# Reshaping a nanobody against a Tumebacillus DUF1659 protein

The target, a DUF1659 domain-containing protein from Tumebacillus: MINTNEGFSSMSLHLQTGFDEKGAPLYKDKSYSRVLPSAAQDDVYAVGEALASLSSYQLHHIQLTNREDLTRI

The starting nanobody, numbered sequentially along its chain: QVQLVESGGGLVQAGGSLRLSCVVSGSVSNVFLEGWYRQAPGKQRELVAAISSGGLIIYVDSVKGRFTISKDNAKKTVYLQMNSLKPEDTADYFCNLVLKGRGFTHVWGQGTQVTVSS

Modelled complex:
Amino acid sequence: MINTNEGFSSMSLHLQTGFDEKGAPLYKDKSYSRVLPSAAQDDVYAVGEALASLSSYQLHHIQLTNREDLTRI
Amino acid sequence: QVQLVESGGGLVQAGGSLRLSCVVSGSVSNVFLEGWYRQAPGKQRELVAAISSGGLIIYVDSVKGRFTISKDNAKKTVYLQMNSLKPEDTADYFCNLVLKGRGFTHVWGQGTQVTVSS
């Protein structure tokens, strides 16, 4: 039997802040630690959109990184 | 109409603890996200912690492992337990609700000051 620990996950918002002098997009990352791992991807994205709505930057995408510790018991 | 009232701030020595409370008054039916922000003098307001209606809990990295957000739906109260406080945690702390309709509406409290002395 395998026990899974999902206690540490992170959520990174990739925000487009503008363009450089050559016209290529510029990005800023804002990262947060997620404690409860069971949230649906639609909820994760909507949370990112809600947080981004406080700024003028566009939310480009979200990178969700999950960490799992597997232990044989 | 929705109103937020924060309490629990104060002066505490480094290593100490405080619990902030945010009482939500009024009728709310579309709360999507509840959270705590902070603003130090001369700095922009930053997210500290949030909890979504879907159960997602997030923290800014600098408070991970030290702060805990929770809520009591019966009391319509959002809490922030702050442990192992550092002088850099000194700020005004603001409660925030996000209501989800066609877009997102943010509702803010008046803030409660936390001062951490070394």
């Amino acid at each position: 039997m395998i026990n899974t620990n999902e206690g540490f996950s992170s959520m990174s918002l990739h925000l487009q802040t503008g363009f450089d002098e050559k016209g290529a997009p510029l990005y800023k990352d804002k990262s947060y630690s997620r404690v409860l791992p069971s949230a649906a991807q639609d909820d994760v994205y909507a949370v990112g959109e809600a947080l981004a709505s406080l700024s003028s930057y566009q939310l480009h995408h979200i990178q969700l990184t999950n960490r799992e510790d597997l232990t044989r018991i | 109409q929705v109103q937020l009232v924060e309490s629990g701030g104060g002066l505490v020595q480094a290593g100490g603890s405080l619990r902030l409370s945010c009482v939500v008054s009024g009728s709310v039916s579309n709360v999507f996200l509840e959270g705590w922000y902070r603003q130090a003098p001369g700095k922009q307001r930053e997210l500290v912690a949030a909890i979504s209606s879907g159960g997602l809990i997030i923290y800014v990295d600098s408070v991970k492992g030290r702060f805990t957000i929770s809520k009591d739906n019966a009391k319509k109260t959002v809490y922030l337990q702050m442990n192992s406080l550092k002088p850099e945690d000194t700020a005004d702390y603001f409660c925030n609700l996000v209501l989800k309709g066609r877009g997102f509406t943010h509702v803010w409290g008046q803030g409660t000051q936390v001062t951490v002395s070394s």

Nothing was measured in a lab: every structure and outcome here is a computed prediction.

## The CDR loops along the target's strand and helix

The first mutant changed isoleucines 57 and 58 in CDR2 to tryptophan and phenylalanine 104 in CDR3 to lysine, which greatly impaired predicted binding. Ile57 had formed a backbone hydrogen bond with target Val35, Ile58 had rested on target Tyr32 and Arg34, and Phe104 on target Glu49 and Ala50. The mutant had no reliable pose, perhaps because the tryptophans crowded the target's strand.

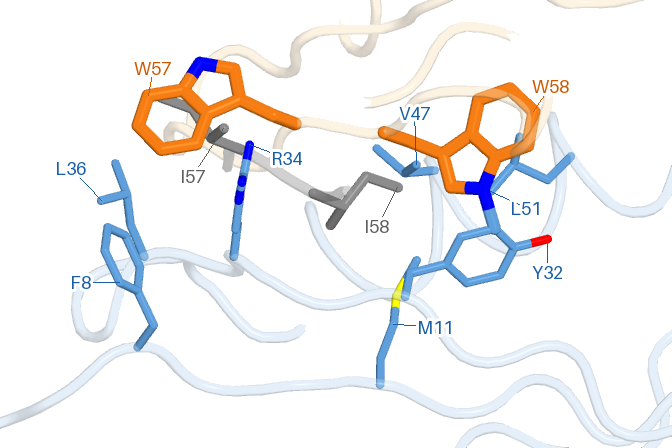
Isoleucines 57 and 58 to tryptophan near target Tyr32, Arg34 and Leu36, with old side chains gray, new ones orange and target residues blue. Only one of the repeated predictions is pictured each time, with dashes for its possible hydrogen bonds; the description keeps to bonds found in a majority of the models.

Next came glycine 54 to isoleucine, leucine 56 to valine and valine 98 to tyrosine. Against the starting design, this mutant was predicted to bind tighter, and it became the parent sequence, the base for further replacements. Gly54 had only grazed target Asp43. In a shifted pose, Ile54 nestled among target Met11, Val35, Ala39, Asp43, Val44 and Val47 and made a backbone hydrogen bond to Leu36. It took over much of Leu56's old site, while Val56 lay against target Tyr32 and Val35.

In CDR3, Val98 had just brushed target Ala50, whereas Tyr98 covered Ala50 and Leu54 and hydrogen-bonded to Ser53 on the target's helix. Filling a largely hydrophobic pocket probably helped, though the three replacements share the credit.

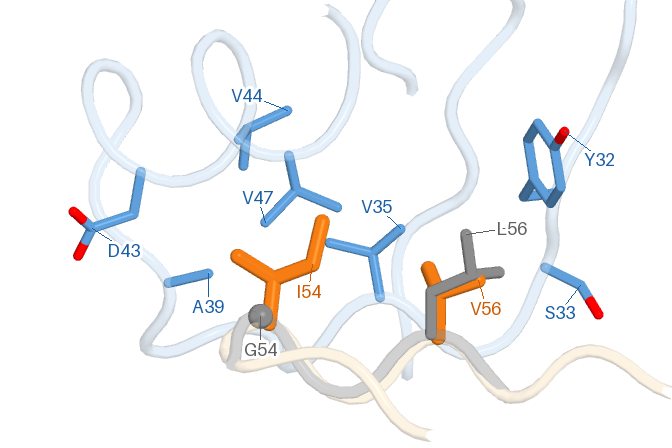
Leucine 56 to valine and glycine 54 to isoleucine near target Tyr32, Val35 and Val47, with the old binder laid onto the new pose.

With serine 52 to methionine, glycine 55 to glutamate and tyrosine 98 to phenylalanine, the result was a far looser predicted binder than the parent sequence. Met52 added target Asp43 to serine's contact with Val47, and Glu55 gained hydrogen bonds to target Leu36 and Ser38. But Phe98 lacked the hydroxyl that had bonded to target Ser53, and as the pose moved, Ile54 lost target Met11. Those losses may have outweighed the gains.

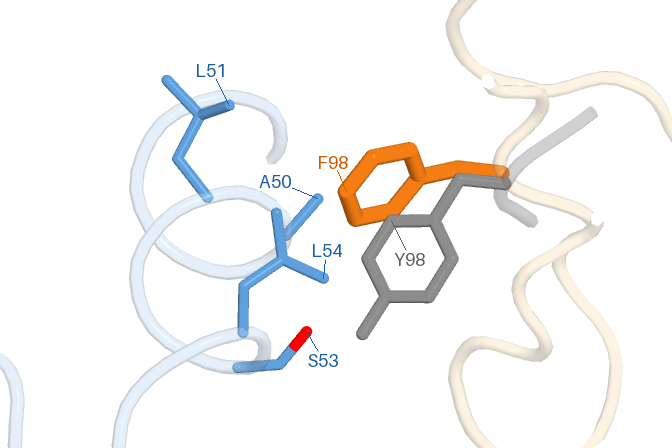
Tyrosine 98 to phenylalanine beside target Ala50, Ser53 and Leu54.

Once lysine 100 in CDR3 was changed to leucine, the binder was expected to grip far more loosely than the parent sequence. Neither residue touched the target consistently. Binder Val56 lost target Val35, but the contacts did not explain so large an effect.

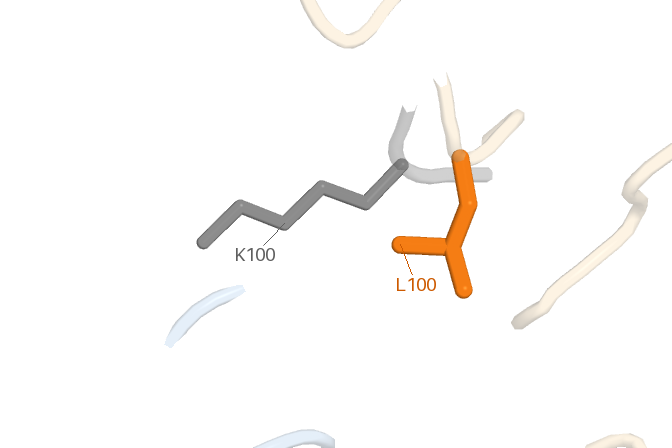
Lysine 100 to leucine, with no target residue close enough to be drawn.

Combining isoleucine 54 to leucine, valine 56 to isoleucine and phenylalanine 104 to glycine sharply impaired modelled binding. The pose shifted, leaving binder Leu54 on target Asp43 alone while Ile56 took over target Ala39, Val44 and Val47. Gly104 had no side chain to replace the ring on target Glu49, Ala50 and Ser53, and Tyr98 lost its hydrogen bond. Both loops seemed to suffer.

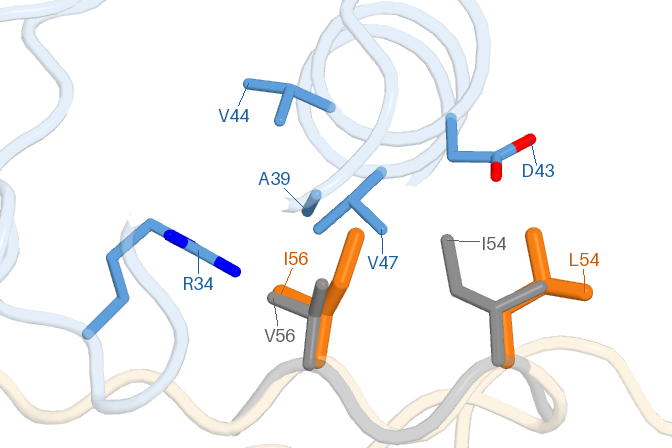
Isoleucine 54 to leucine and valine 56 to isoleucine near target Asp43, Val44 and Val47, with the old binder laid onto the new pose.

Another mutant carried serine 52 to asparagine, isoleucine 54 to serine and phenylalanine 104 to tyrosine. Set against the parent sequence, it was predicted to bind much more weakly. No dependable pose emerged. A small, polar serine would plausibly leave Ile54's pocket unfilled, although the other replacements may have contributed.

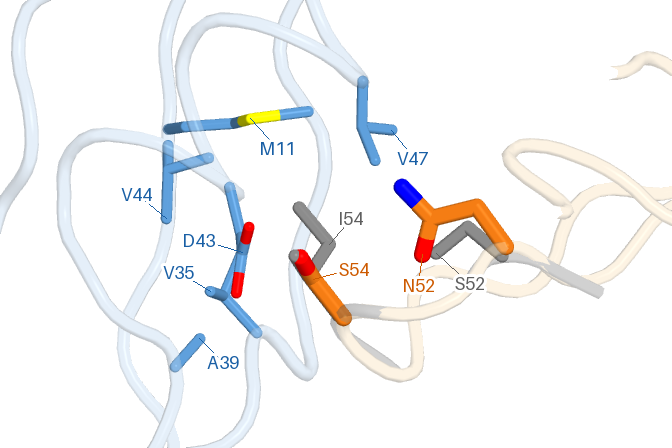
Isoleucine 54 to serine and serine 52 to asparagine near target Val35, Asp43 and Val47, with the mutant laid onto the earlier pose.

## CDR1 on the helix, CDR2 at the pocket

Phenylalanine 32 to leucine, alone in CDR1, gave a tighter predicted binder and became the new parent sequence. Leucine touched the same target residues as the ring had: Ala46, Val47 and Ala50. Elsewhere, binder Leu33 lost target Leu54, and Ile58 lost target Tyr32. The contacts offered no clear reason for the gain, though a compact side chain may sit more easily against these small helix residues.

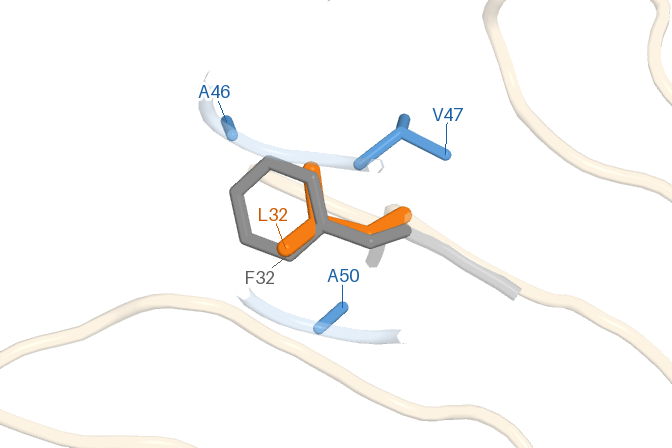
Phenylalanine 32 to leucine beside target Ala46, Val47 and Ala50.

Once leucine 32 went back to phenylalanine, alongside serine 53 to aspartate and glycine 55 to phenylalanine, the modelled grip was far looser. Binder Ser53 had only skimmed target Val47, and Gly55 target Arg34 and Leu36. The mutant could not be placed with confidence. Since Phe32 had been tolerated earlier, suspicion fell on an acid near target Asp43 or a bulky ring replacing a flexible glycine.

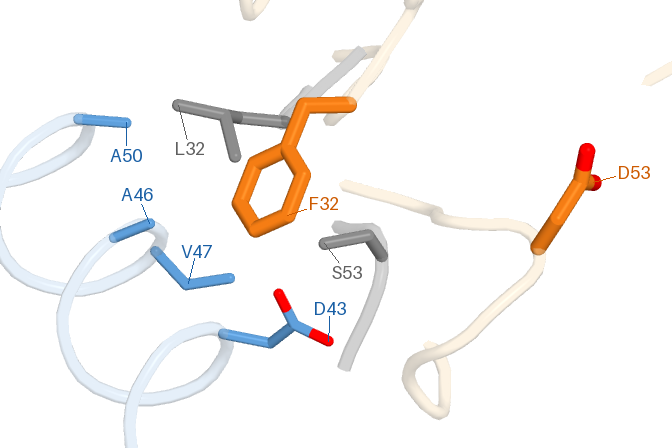
Leucine 32 to phenylalanine and serine 53 to aspartate near target Asp43, Ala46 and Val47.

Together, leucine 32 to aspartate, isoleucine 54 to phenylalanine and valine 56 to leucine severely impaired predicted binding. Again the pose was uncertain. Aspartate would bring a charge to the nonpolar helix patch that Leu32 had covered, and phenylalanine may have been too large for Ile54's pocket.

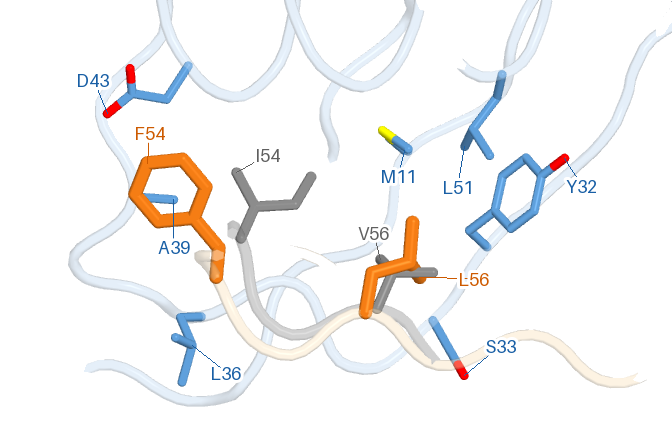
Isoleucine 54 to phenylalanine and valine 56 to leucine near target Met11, Tyr32 and Ala39, with the mutant laid onto the earlier pose.

Then came serine 53 and isoleucine 54 both to asparagine, with phenylalanine 104 to tyrosine. Compared with the parent sequence, computed binding was far weaker. There was no trustworthy pose to inspect. A polar residue at 54 was again a likely culprit, but Tyr104 had also accompanied the earlier serine there, so their effects could not be separated.

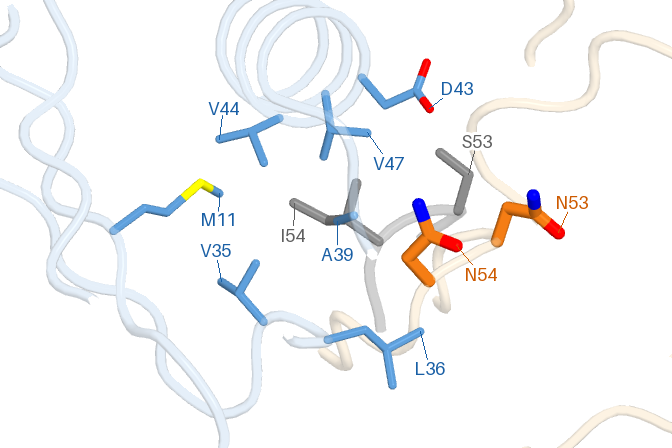
Isoleucine 54 and serine 53 to asparagine near target Val35, Asp43 and Val47, with the mutant laid onto the earlier pose.

Serine 52 to glycine, glycine 55 to proline and isoleucine 58 to leucine produced a much looser predicted binder. Ser52 had touched target Val47, and Ile58 target Leu51, but the mutant found no convincing pose. Proline restricts the backbone and may have distorted the loop right beside Ile54.

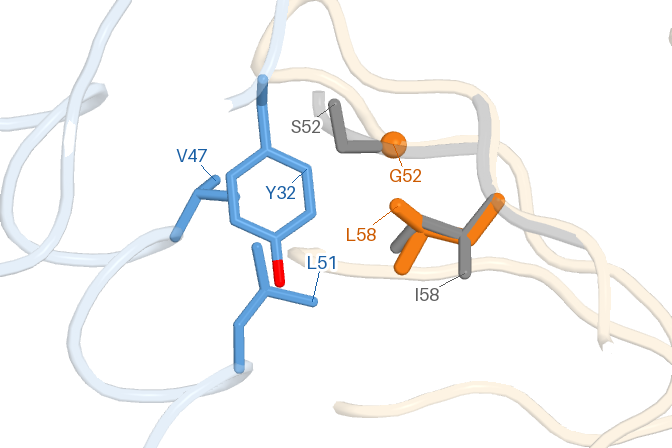
Isoleucine 58 to leucine and serine 52 to glycine near target Tyr32, Val47 and Leu51, with the mutant laid onto the earlier pose.

After serine 53 to glycine, isoleucine 54 to proline and tyrosine 98 to alanine, the binder was expected to grip more loosely than the parent sequence. In an altered pose, Gly53 made no lasting contact, Pro54 reached only target Asp43, and Ala98 scarcely met target Ala50. Losing both the pocket packing and the tyrosine's hydrogen bond probably accounted for the decline.

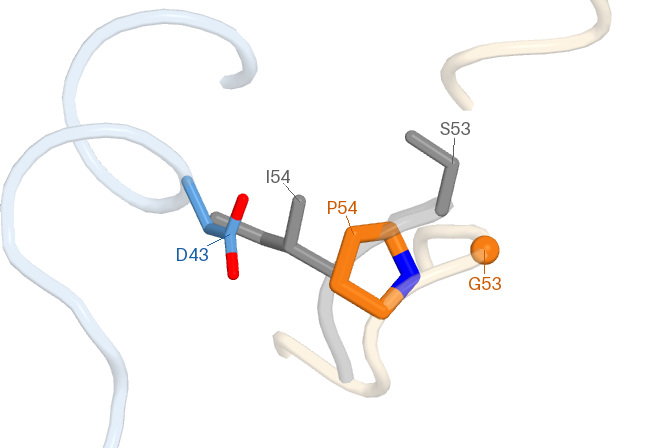
Isoleucine 54 to proline and serine 53 to glycine beside target Asp43, with the old binder laid onto the new pose.

Isoleucine 54 to arginine, on its own, greatly impaired predicted binding. Arginine formed a salt bridge with target Asp43 but gave up the rest of the pocket and the backbone bond to target Leu36. The pose moved, and binder Leu32 lost its helix contacts. A charge pair at the rim apparently could not replace hydrophobic packing within.

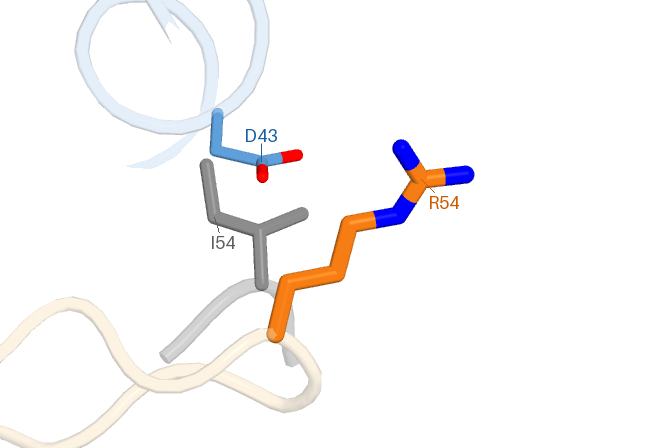
Isoleucine 54 to arginine beside target Asp43, with the old binder laid onto the new pose.

For leucine 32 to methionine, mutant and parent sequence were predicted to bind about equally, and leucine stayed. Met32 kept target Ala46 and Ala50 but lost Val47, while binder Ile58 regained target Tyr32. The position seemed to accept either flexible hydrophobic side chain.

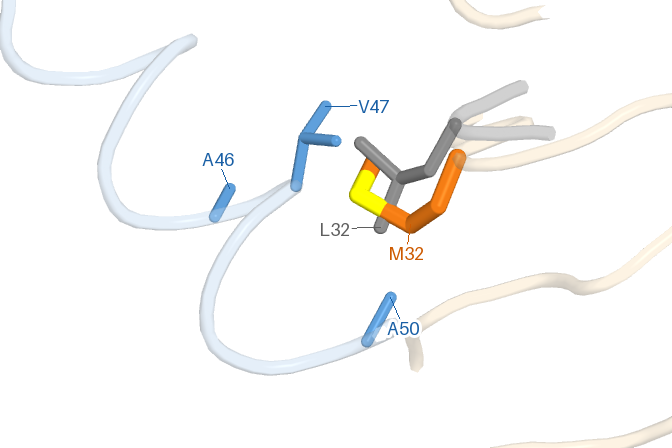
Leucine 32 to methionine beside target Ala46, Val47 and Ala50.

Leucine 33 to aspartate, isoleucine 54 to leucine and glycine 55 to asparagine yielded a far looser modelled binder. Its position on the target was unresolved. Binder Leu33 had leaned on target Leu51, an unlikely partner for a charged group, and the two CDR2 replacements may also have disturbed the pocket.

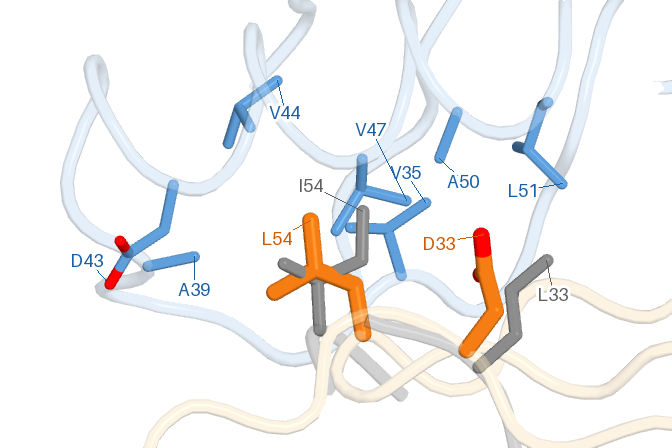
Isoleucine 54 to leucine and leucine 33 to aspartate near target Val35, Val47 and Leu51.

Once leucine 33 to isoleucine, serine 52 to threonine and serine 53 to leucine were made, the predicted grip was tighter, and this mutant became the parent sequence. Ile33 kept target Leu51 and added Ala50, while Thr52 stayed on target Val47. Leu53 lay against target Asp43, where serine had merely brushed Val47, and Ile58 recovered target Tyr32. Slightly broader nonpolar coverage of the helix may explain the gain, though no replacement was tried alone.

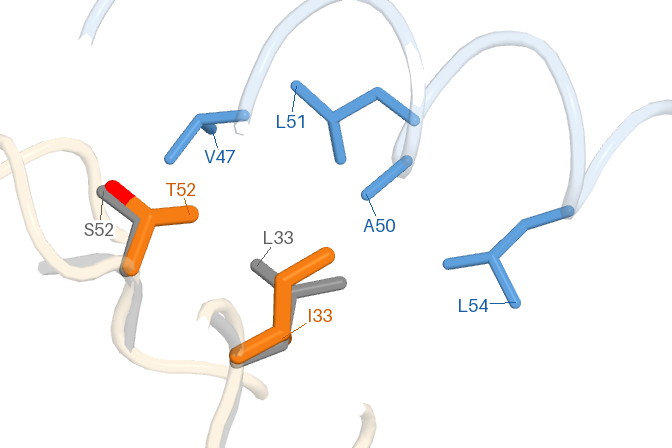
Leucine 33 to isoleucine and serine 52 to threonine near target Val47, Ala50 and Leu51.

Changing isoleucine 54 to leucine, glycine 55 to tyrosine and valine 56 to phenylalanine badly impaired computed binding. Tyr55 rested on target Leu36, and Phe56 added target Met11, Val47 and Leu51 to valine's contacts. However, binder Leu54 lost target Met11, Ala39 and the backbone bond to Leu36, and Leu32 lost target Val47. The extra bulk may have kept the loop from seating properly.

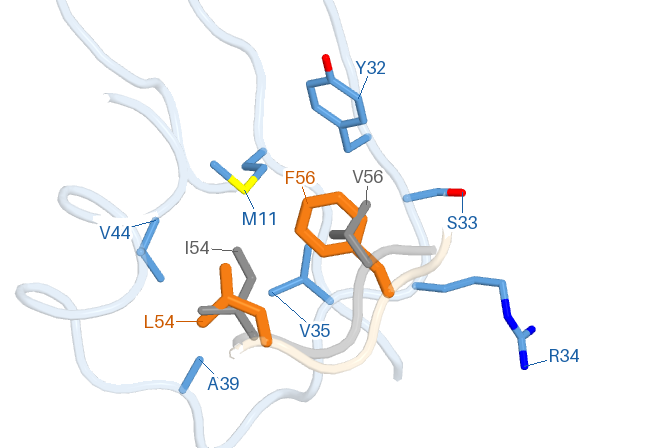
Isoleucine 54 to leucine and valine 56 to phenylalanine near target Met11, Tyr32 and Val35.

## The whole interface

The best design carried Leu32, Ile33, Thr52, Leu53, Ile54, Val56 and Tyr98. It had a confidently modelled interface and far better predicted binding than the starting nanobody.

Its sequence: QVQLVESGGGLVQAGGSLRLSCVVSGSVSNVLIEGWYRQAPGKQRELVAAITLIGVIIYVDSVKGRFTISKDNAKKTVYLQMNSLKPEDTADYFCNLYLKGRGFTHVWGQGTQVTVSS

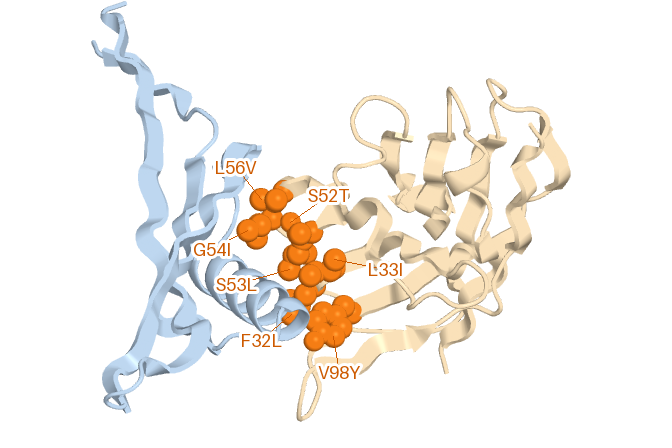
The final complex, with the target pale blue, the binder pale orange and side chains that differ from the start as orange spheres.

The predictions favored a closely fitted, mostly hydrophobic surface. At its center, binder position 54 wanted isoleucine in the pocket between the target's strands and helix, with a backbone bond to target Leu36. Beside it, Val56 and Ile58 covered target Tyr32. Along the helix, the predictions favored leucine or methionine at 32, the combination of Ile33, Thr52 and Leu53, and aromatic rings at 98 and 104, with Tyr98 hydrogen-bonding to target Ser53.

They argued against trading pocket packing for a salt bridge, and against leucine in place of Lys100, despite that residue's lack of steady contact. Less certainly, since these replacements came in groups, they disfavored acids at 32 and 33, large aromatics in CDR2, and replacing Gly55.